# A helical minibinder for ribosomal protein uS8

The surface we are looking at belongs to the small ribosomal subunit protein uS8. It was assembled from short stretches of helix and strand and the loops around them, with acidic, basic and hydrophobic side chains lying close together. The binder modelled against it was a helical miniprotein of 72 residues.

The target sequence: MSTHDPISDLITRIRNAQMRSKSKVSTPGSKMRANVLDVLKAEGYIRGYATVEHPSGRSELEIELKYFDGEPVIREIERVSRPGRRVYASVKNLPRVNNGLGISVLSTPKGIMADHDARDANVGGEVLFTVF

The starting binder: NKAKQLKRITPRTQRVLLRLFIFAGEIFRRKYPKLAGEEKEAYSQSVLKELGEEVQEIQEFFEKAVEKVLAQ

In silico complex, binder last:
């Protein structure tokens, strides 16, 4: 896991936990990670998350994963923009994920949001990852 | 008033429920391709319960959509 790409780390932790049918997975705490998880919760991909403070002062985000009939609700989650190759999209260029059934998660001047919300706010940004 | 409550369903909520409904149909066809009668009804109730936790007033709409997908 690269500490240079905390979003890739988060995505990998989620993917691995789901392959093992875990109900929960932890990730290091950060505002960016929390903002990403807020989007996933609002879009129905996770049940939620909680902040866990350790005696050392470190914080973690404990993510409650979502399943239907034993199948993970997050079917695919893929990094798009990477530190070595950033990917940006304007409102006009936002690709549709699985014919609109999935989402792109963007970092925009107005915050981290799904592609639908970015279109509504008429803002473009960096395409962090896609989820289906 | 049911009509008033249905208008409280945001476009995001509609998209989330539709995605979950389609996903449930895909699971059903893969896992239970020969289900009929009481077993099909039990699965439909499970899907409706999961969807209905969020919005009771569109439950009938999603029930009909689930049955259509399962008939394929």
């Amino acid at each position: 896991m690269s500490t240079h790409d905390p979003i890739s780390d988060l995505i990998t932790r989620i993917r691995n936990a789901q392959m093992r049918s875990k109900s929960k997975v932890s990730t290091p705490g950060s505002k960016m990670r929390a903002n990403v998880l807020d989007v996933l919760k609002a879009e129905g991909y996770i049940r939620g998350y909680a902040t866990v403070e350790h005696p050392s002062g470190r914080s973690e985000l404990e993510i409650e994963l979502k399943y239907f009939d034993g199948e993970p609700v997050i079917r695919e989650i893929e990094r798009v923009s990477r530190p070595g190759r950033r990917v940006y999209a304007s409102v006009k260029n936002l690709p549709r994920v699985n014919n609109g059934l999935g989402i792109s998660v963007l970092s925009t001047p107005k915050g981290i949001m799904a592609d639908h919300d970015a279109r509504d706010a008429n803002v473009g940004g960096e395409v962090l990852f896609t989820v289906f | 008033n049911k009509a008033k409550q249905l208008k409280r369903i945001t476009p995001r909520t509609q998209r989330v429920l539709l995605r979950l409904f389609i996903f449930a149909g895909e699971i059903f066809r893969r896992k239970y391709p020969k289900l009929a009668g009481e077993e099909k009804e039990a699965y439909s109730q499970s899907v409706l319960k999961e969807l209905g936790e969020e919005v009771q007033e569109i439950q009938e709409f999603f029930e009909k959509a689930v049955e259509k997908v399962l008939a394929q």

Every structure and outcome here was computed by predicting the complex and judging its interface, and none was measured. Each candidate was compared with the parent sequence, meaning the best design up to that point. At the outset, the model could not place the binder on the target with confidence.

## Lys4 to Ala and Ile58 to Val

For Lys4 to Ala with Ile58 to Val, the model expected binding to rise. These mutations shortened a side chain in the binder's first and second helices, respectively. Neither new residue touched the target consistently, so the contacts do not explain the gain. Both were carried forward.

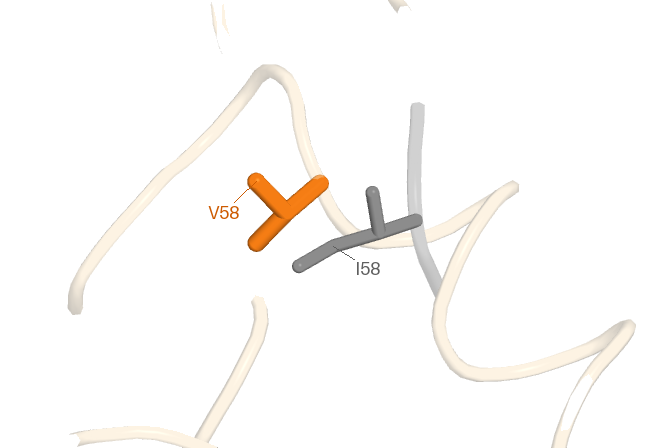
Ile58 to Val, with no target residue near enough to draw; in all close-ups the old side chain is gray, the new one orange and target residues blue. In every panel, a dashed line is a polar contact in that particular model; the text counts only contacts that most of the models share.

## Val16 to Pro and Phe23 to Met

For the variant with Val16 to Pro and Phe23 to Met, predicted affinity fell sharply. In the first helix, Val16 had rested on target Glu43, and Phe23 on target Glu71, Pro72, Val73 and Arg75. The candidate had no reliable pose and was dropped. Proline lacks the backbone NH that a helix uses for hydrogen bonding, which made it a suspect, although it was not tested alone.

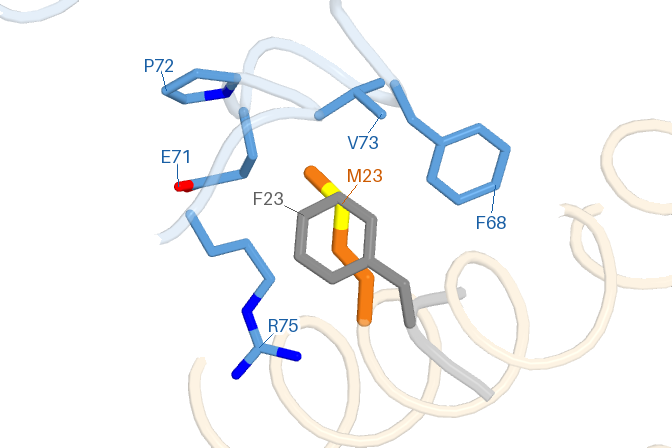
Phe23 to Met, with target Phe68, Glu71, Pro72, Val73 and Arg75.

## Arg15 to Gln, Leu20 to Phe and Ile27 to Leu

After Arg15 to Gln, Leu20 to Phe and Ile27 to Leu, the modelled interface was plausibly far less stable. Arg15 had formed a salt bridge with target Glu43 and a hydrogen bond to target His116. Leu20 had touched target Val73, and Ile27 target Phe68, Asp69 and Glu71. Losing a charge while reshaping two hydrophobic contacts may have been too much: no dependable pose emerged, and the parent stayed.

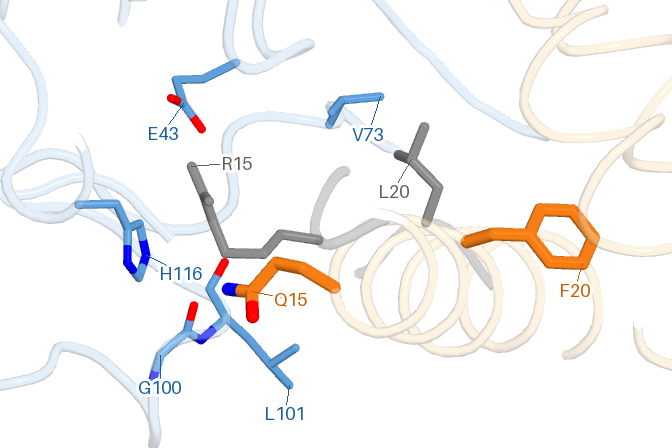
Arg15 to Gln and Leu20 to Phe, with target Glu43, Val73, Leu101 and His116.

## Arg19 to Phe and Ile27 to Ser

With Arg19 to Phe and Ile27 to Ser, the model expected much weaker binding. Arg19 had lain against target Tyr45 and donated a hydrogen bond to the backbone of target Glu43, something a phenyl ring cannot do. Serine, meanwhile, offered little of Ile27's packing surface. Either loss could account for the uncertain pose, and neither mutation was kept.

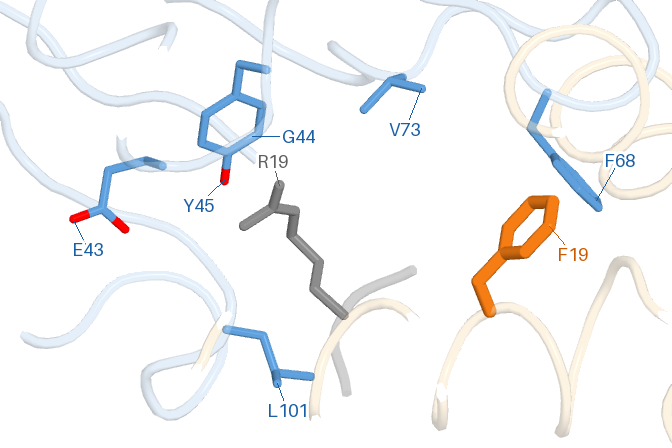
Arg19 to Phe, with target Glu43, Gly44, Tyr45 and Leu101.

## Pro33 to Ala and Ser44 to Thr

For the variant with Pro33 to Ala and Ser44 to Thr, predicted affinity rose sharply. Neither position contacted the target steadily, before or after, but other contacts shifted. Binder Arg19 gained a salt bridge with target Glu43 and a hydrogen bond to the backbone of target Leu101. Binder Tyr43 replaced binder Tyr32 as a hydrogen-bond partner of target Asp69, and binder Glu50 lost its salt bridge with target Arg47.

Removing a proline from the first helix may have let the binder settle differently, though the threonine in the second could also have contributed. This candidate became the parent sequence.

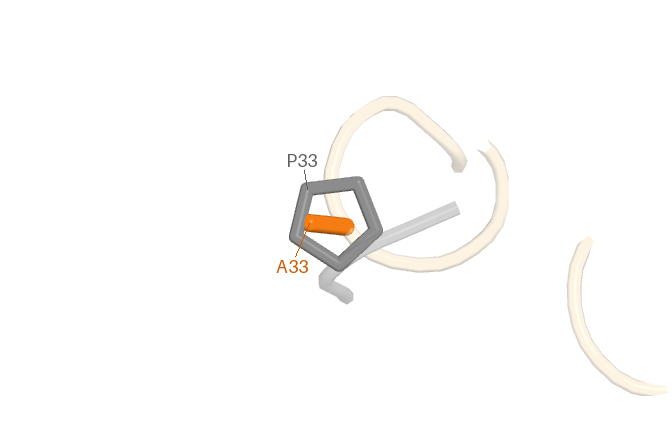
Pro33 to Ala, with no target residue near enough to draw.

## Arg12 to Ala, Ile27 to Val and Lys31 to Asp

Following Arg12 to Ala, Ile27 to Val and Lys31 to Asp, the computed interface was plausibly much less stable. Notice the charges. Arg12 had paired with target Glu43 and Asp117, and Lys31 with target Asp69 and Glu71, the same acids Ile27 leaned on. Removing one positive charge and reversing another probably suited this surface poorly. The model could no longer place the binder reliably, and the parent was retained.

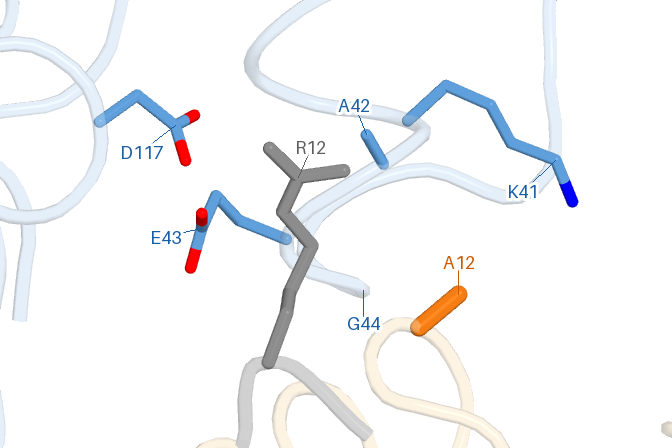
Arg12 to Ala, with target Ala42, Glu43 and Asp117.

## Ala24 to Met and Glu50 to Ile

For Ala24 to Met with Glu50 to Ile, the model expected binding to fall steeply. Both binder residues had touched target Phe68, one from each helix, and Glu50 had also hydrogen-bonded to the backbone of target Asp69. Methionine may have crowded the ring, while isoleucine could not supply that bond. The candidate, lacking a settled pose, was discarded.

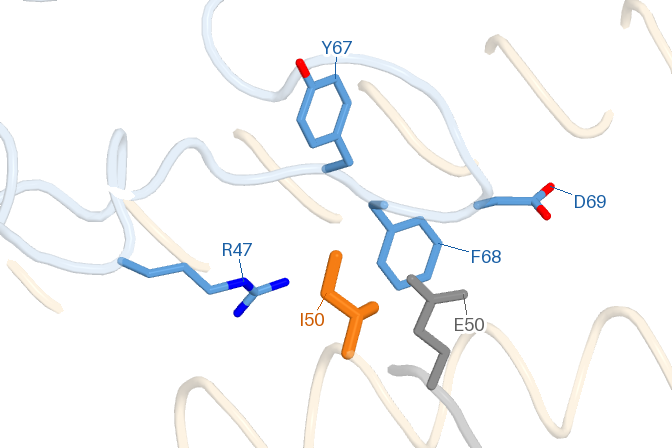
Glu50 to Ile, with target Arg47, Tyr67, Phe68 and Asp69.

## Ile22 to Phe and Glu50 to Leu

For the variant with Ile22 to Phe and Glu50 to Leu, predicted affinity dropped a long way. Phe22 still met target Leu101, and Leu50 still met target Phe68. However, the bond from position 50 to the backbone of target Asp69 disappeared, and binder Tyr43 ceded that aspartate to binder Tyr32. Hydrophobic contact apparently did not make up for the altered polar network. The parent stood.

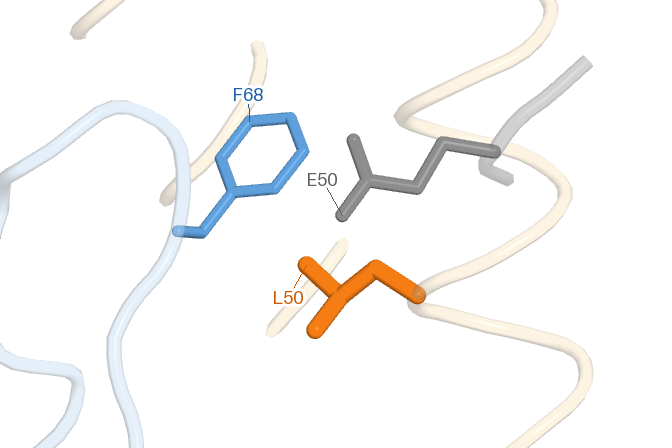
Glu50 to Leu, with target Phe68.

## Ile27 to Asn and Glu50 to Arg

After Ile27 to Asn and Glu50 to Arg, the predicted interface was plausibly far less stable. This may surprise you, because Glu50 had sat near the like charge of target Asp69, and arginine turned that into a salt bridge. But the backbone hydrogen bond was gone, and Asn27 touched only target Glu71, where isoleucine had also reached Asp69. The new charge pair did not rescue the candidate, which was set aside.

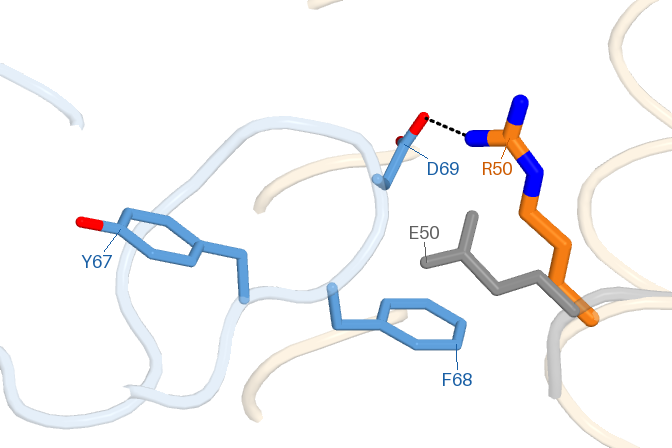
Glu50 to Arg, with target Tyr67, Phe68 and Asp69.

## Val16 to His and Phe23 to Leu

With Val16 to His and Phe23 to Leu, the model expected a large loss of binding. Position 16 moved its contact from target Glu43 to Gly44. Leu23 kept target Val73 and Arg75 but missed Phe68, Glu71 and Pro72. Binder Arg19 also lost its salt bridge with target Glu43, perhaps disturbed by the bulkier histidine one turn away. Neither mutation went forward.

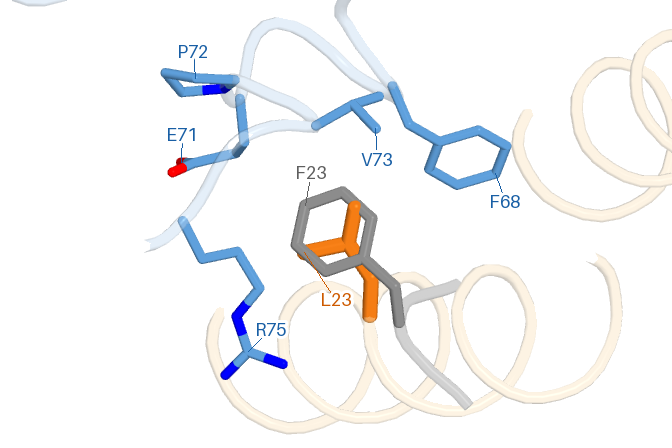
Phe23 to Leu, with target Phe68, Glu71, Pro72, Val73 and Arg75.

## Val16 to His and Arg30 to Gln

For the variant with Val16 to His and Arg30 to Gln, computed affinity fell heavily. His16 again touched target Gly44 instead of Glu43, and neutral Gln30 gave up arginine's salt bridge with target Glu71. The recurrence cast suspicion on His16, but the lost charge was an equally reasonable cause. The parent remained.

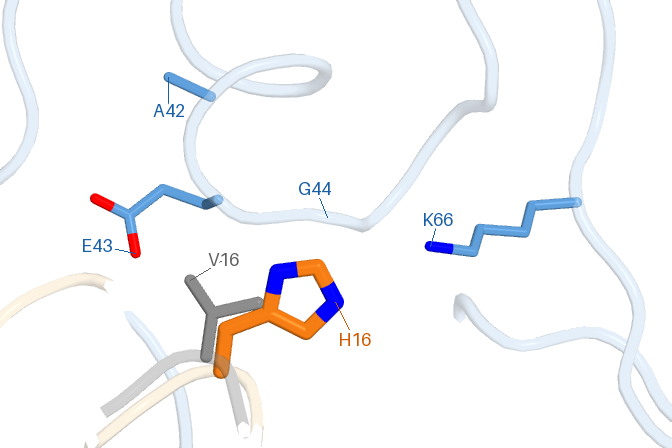
Val16 to His, with target Ala42, Glu43, Gly44 and Lys66.

## Arg15 to Tyr and Glu57 to Asp

After Arg15 to Tyr and Glu57 to Asp, the modelled interface was plausibly much less stable. Tyrosine could not reproduce Arg15's salt bridge with target Glu43. In the second helix, Glu57 had paired with target Arg47; aspartate kept the charge but had less reach and is less suited to helices. No trustworthy pose was found, and the candidate was abandoned.

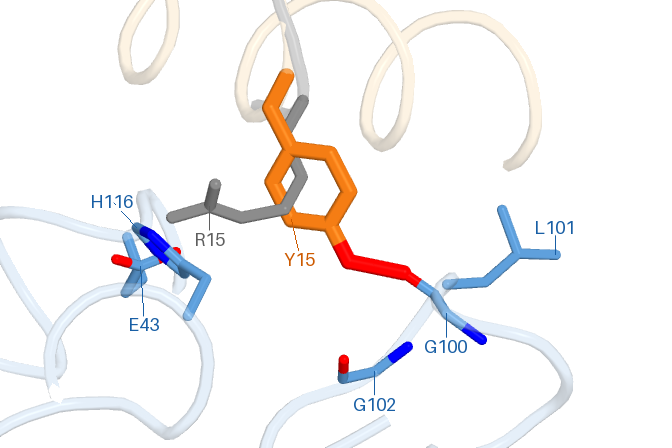
Arg15 to Tyr, with target Glu43, Leu101 and His116.

## Lys31 to Ser and Tyr43 to Phe

For Lys31 to Ser with Tyr43 to Phe, the model expected binding to weaken greatly. Ser31 lost lysine's salt bridges with target Asp69 and Glu71, along with its bond to the Asp69 backbone. Binder Phe43, without the tyrosine hydroxyl, lost its hydrogen bond and only grazed that aspartate. This acidic loop seemed to need polar partners, and the parent was kept.

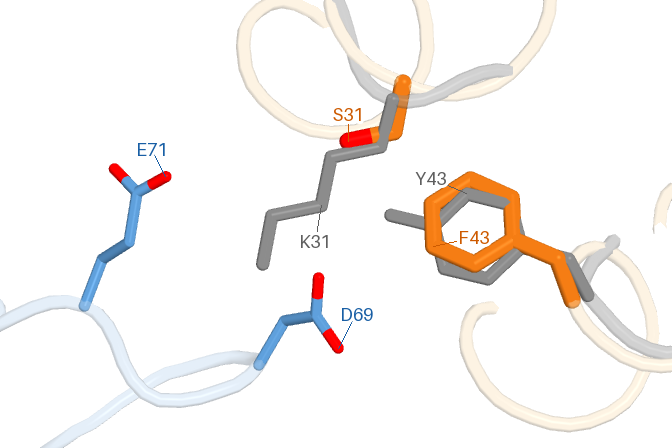
Lys31 to Ser and Tyr43 to Phe, with target Asp69 and Glu71.

## Glu26 to Tyr and Glu50 to Val

For the variant with Glu26 to Tyr and Glu50 to Val, predicted affinity was far lower. Glu26 had formed a salt bridge with target Arg75, and Glu50 had bonded to the backbone of target Asp69. Neither replacement offered the same chemistry, which may explain why the pose became uncertain. The parent carried on unchanged.

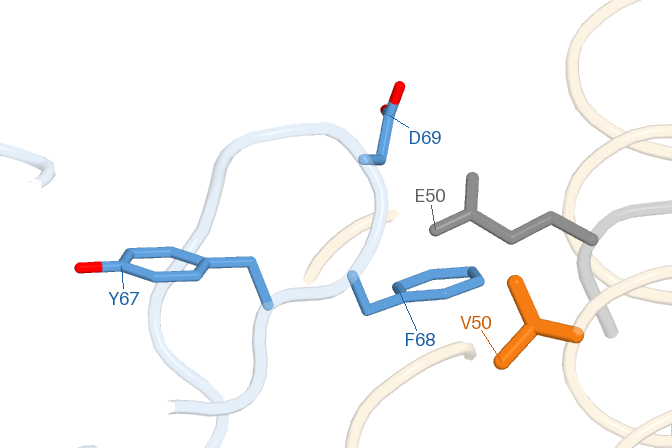
Glu50 to Val, with target Tyr67, Phe68 and Asp69.

## Leu18 to Lys and Phe23 to His

Following Leu18 to Lys and Phe23 to His, the computed interface was plausibly more stable. Leu18 had made no lasting contact, whereas lysine reached target Leu101, presumably with its long hydrocarbon stem. His23 kept only target Arg75 from phenylalanine's broad footprint, so that footprint was evidently dispensable here. The credit could not be divided between the mutations, and both entered the parent sequence.

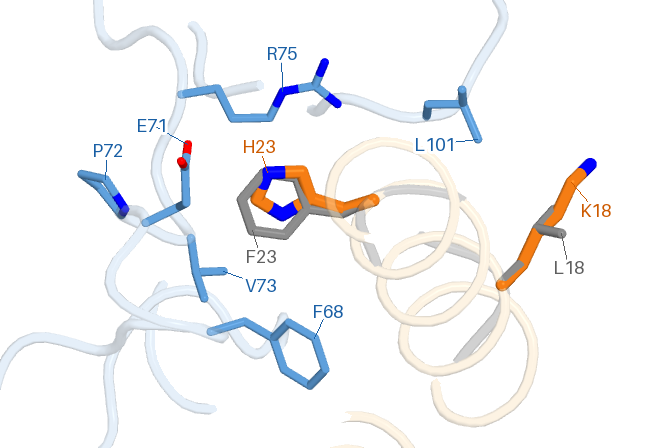
Phe23 to His and Leu18 to Lys, with target Phe68, Glu71, Pro72, Val73, Arg75 and Leu101.

## Asn1 to Ser, Arg8 to Ala and Phe61 to Asn

With Asn1 to Ser, Arg8 to Ala and Phe61 to Asn, the model expected stronger binding. Binder positions 1 and 8 had no steady contacts either way, and Asn61 gave up phenylalanine's packing on target Lys41 and Ala42. Binder Val16 gained a contact with target Gly44, while binder Arg12 lost its salt bridge with target Glu43. These changes offer no clear explanation for the gain. All three mutations were adopted.

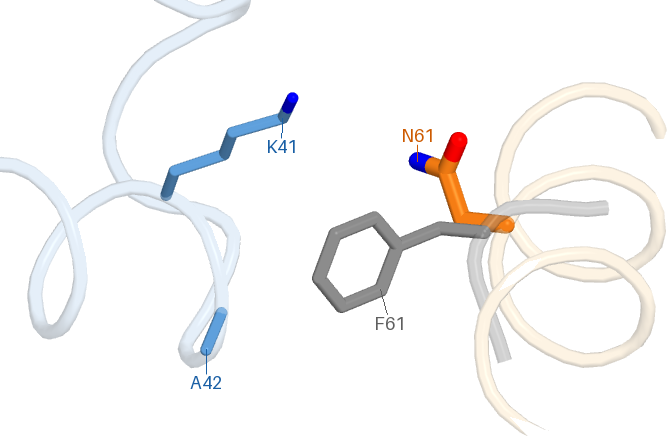
Phe61 to Asn, with target Lys41 and Ala42.

## Lys18 to Gly, Ala24 to Gly and Glu57 to Asp

For the variant with Lys18 to Gly, Ala24 to Gly and Glu57 to Asp, predicted affinity fell sharply. The glycines removed side chains that had touched target Leu101 and Phe68, and probably loosened the first helix. Aspartate again shortened the partner of target Arg47. The binder could not be placed with confidence, so the parent stayed.

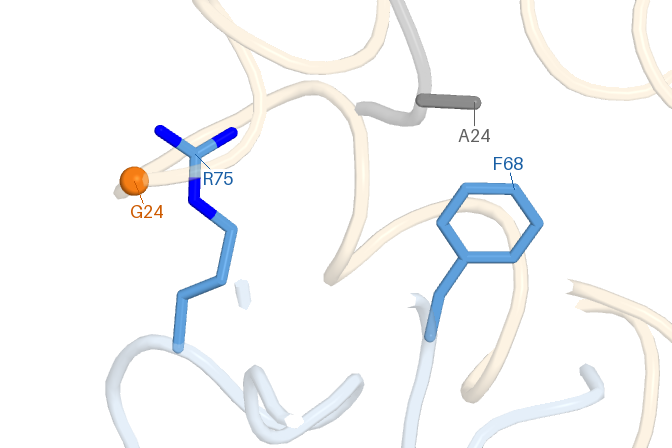
Ala24 to Gly, with target Phe68 and Arg75.

## Leu51 to Met and Glu57 to Tyr

After Leu51 to Met and Glu57 to Tyr, the modelled interface was plausibly about as stable as before. Met51 packed against target Phe68 as leucine had. Tyr57 traded the salt bridge with target Arg47 for packing and a hydrogen bond to its backbone, suggesting that reach mattered more than charge. Binder Glu54 left target Phe68 and paired with target Lys66. With no clear gain, the parent was retained.

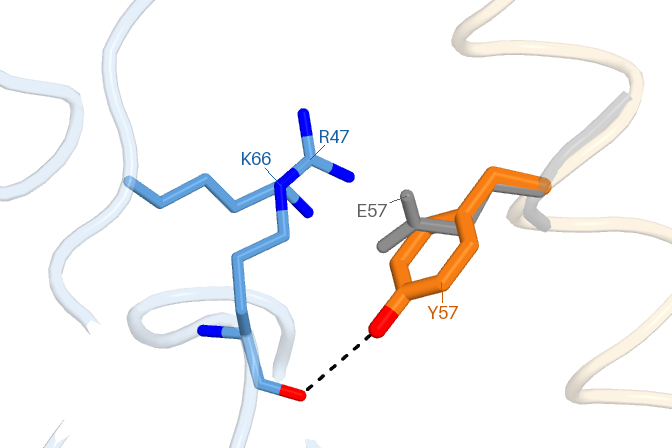
Glu57 to Tyr, with target Arg47 and Lys66.

## Lys18 to Arg and Leu51 to Met

For Lys18 to Arg with Leu51 to Met, the model expected binding to hold roughly steady. Arg18 preserved the contact with target Leu101, and Met51 the contact with target Phe68. Both mutations kept the character of the side chain, which probably explains the tolerance. The parent was not replaced.

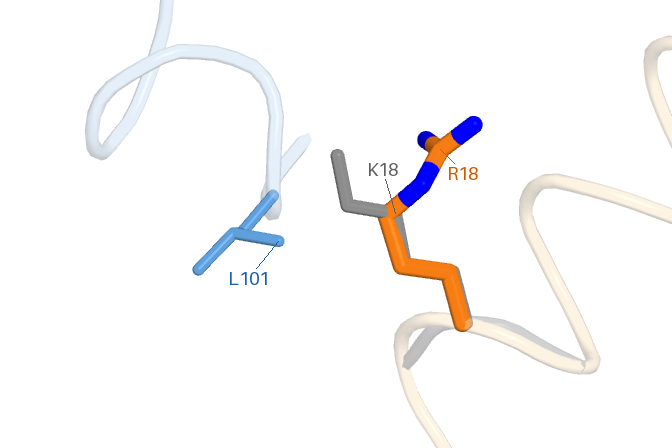
Lys18 to Arg, with target Leu101.

## What this target wants from a binder

The best design came from the candidate with Asn1 to Ser, Arg8 to Ala and Phe61 to Asn. It also inherited Ala4, Lys18, His23, Ala33, Thr44 and Val58. It had a confident pose and was predicted to bind far better than the starting design.

Its sequence: SKAAQLKAITPRTQRVLKRLFIHAGEIFRRKYAKLAGEEKEAYTQSVLKELGEEVQEVQENFEKAVEKVLAQ

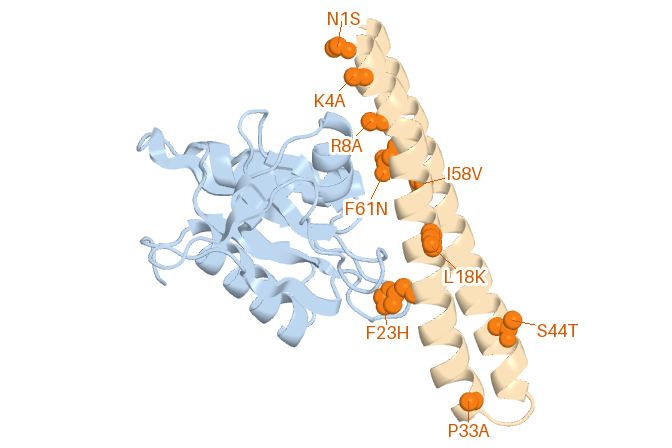
The final complex, with the target in pale blue, the binder in pale orange and side chains that differ from the start as orange spheres.

Mutations always came in groups, so advice on any one position is an inference. The predictions favored a first helix that matched the target's charges: Arg15 and Arg19 against target Glu43, Arg30 against target Glu71, Lys31 against target Asp69 and Glu71, and Glu26 against target Arg75. In the second helix, they favored Tyr43 and Glu50 as hydrogen-bond partners for target Asp69, and a long side chain at position 57, glutamate or tyrosine, for target Arg47.

For packing, they favored surrounding target Phe68 with binder Leu20, Ala24, Val47 and leucine or methionine at position 51. Target Leu101 was met by binder Ile22 and lysine or arginine at position 18. Binder Arg12 and Val16 lay against target Glu43, and His23 against target Arg75.

The predictions disfavored every candidate that replaced binder Val16, Ile27 or Glu50, as well as those that stripped the positive charges facing the target's acids or put proline or glycine into the first helix. The largest predicted gain came from positions that never steadily touched the target, so the residues that shape the helices deserve attention alongside those at the interface.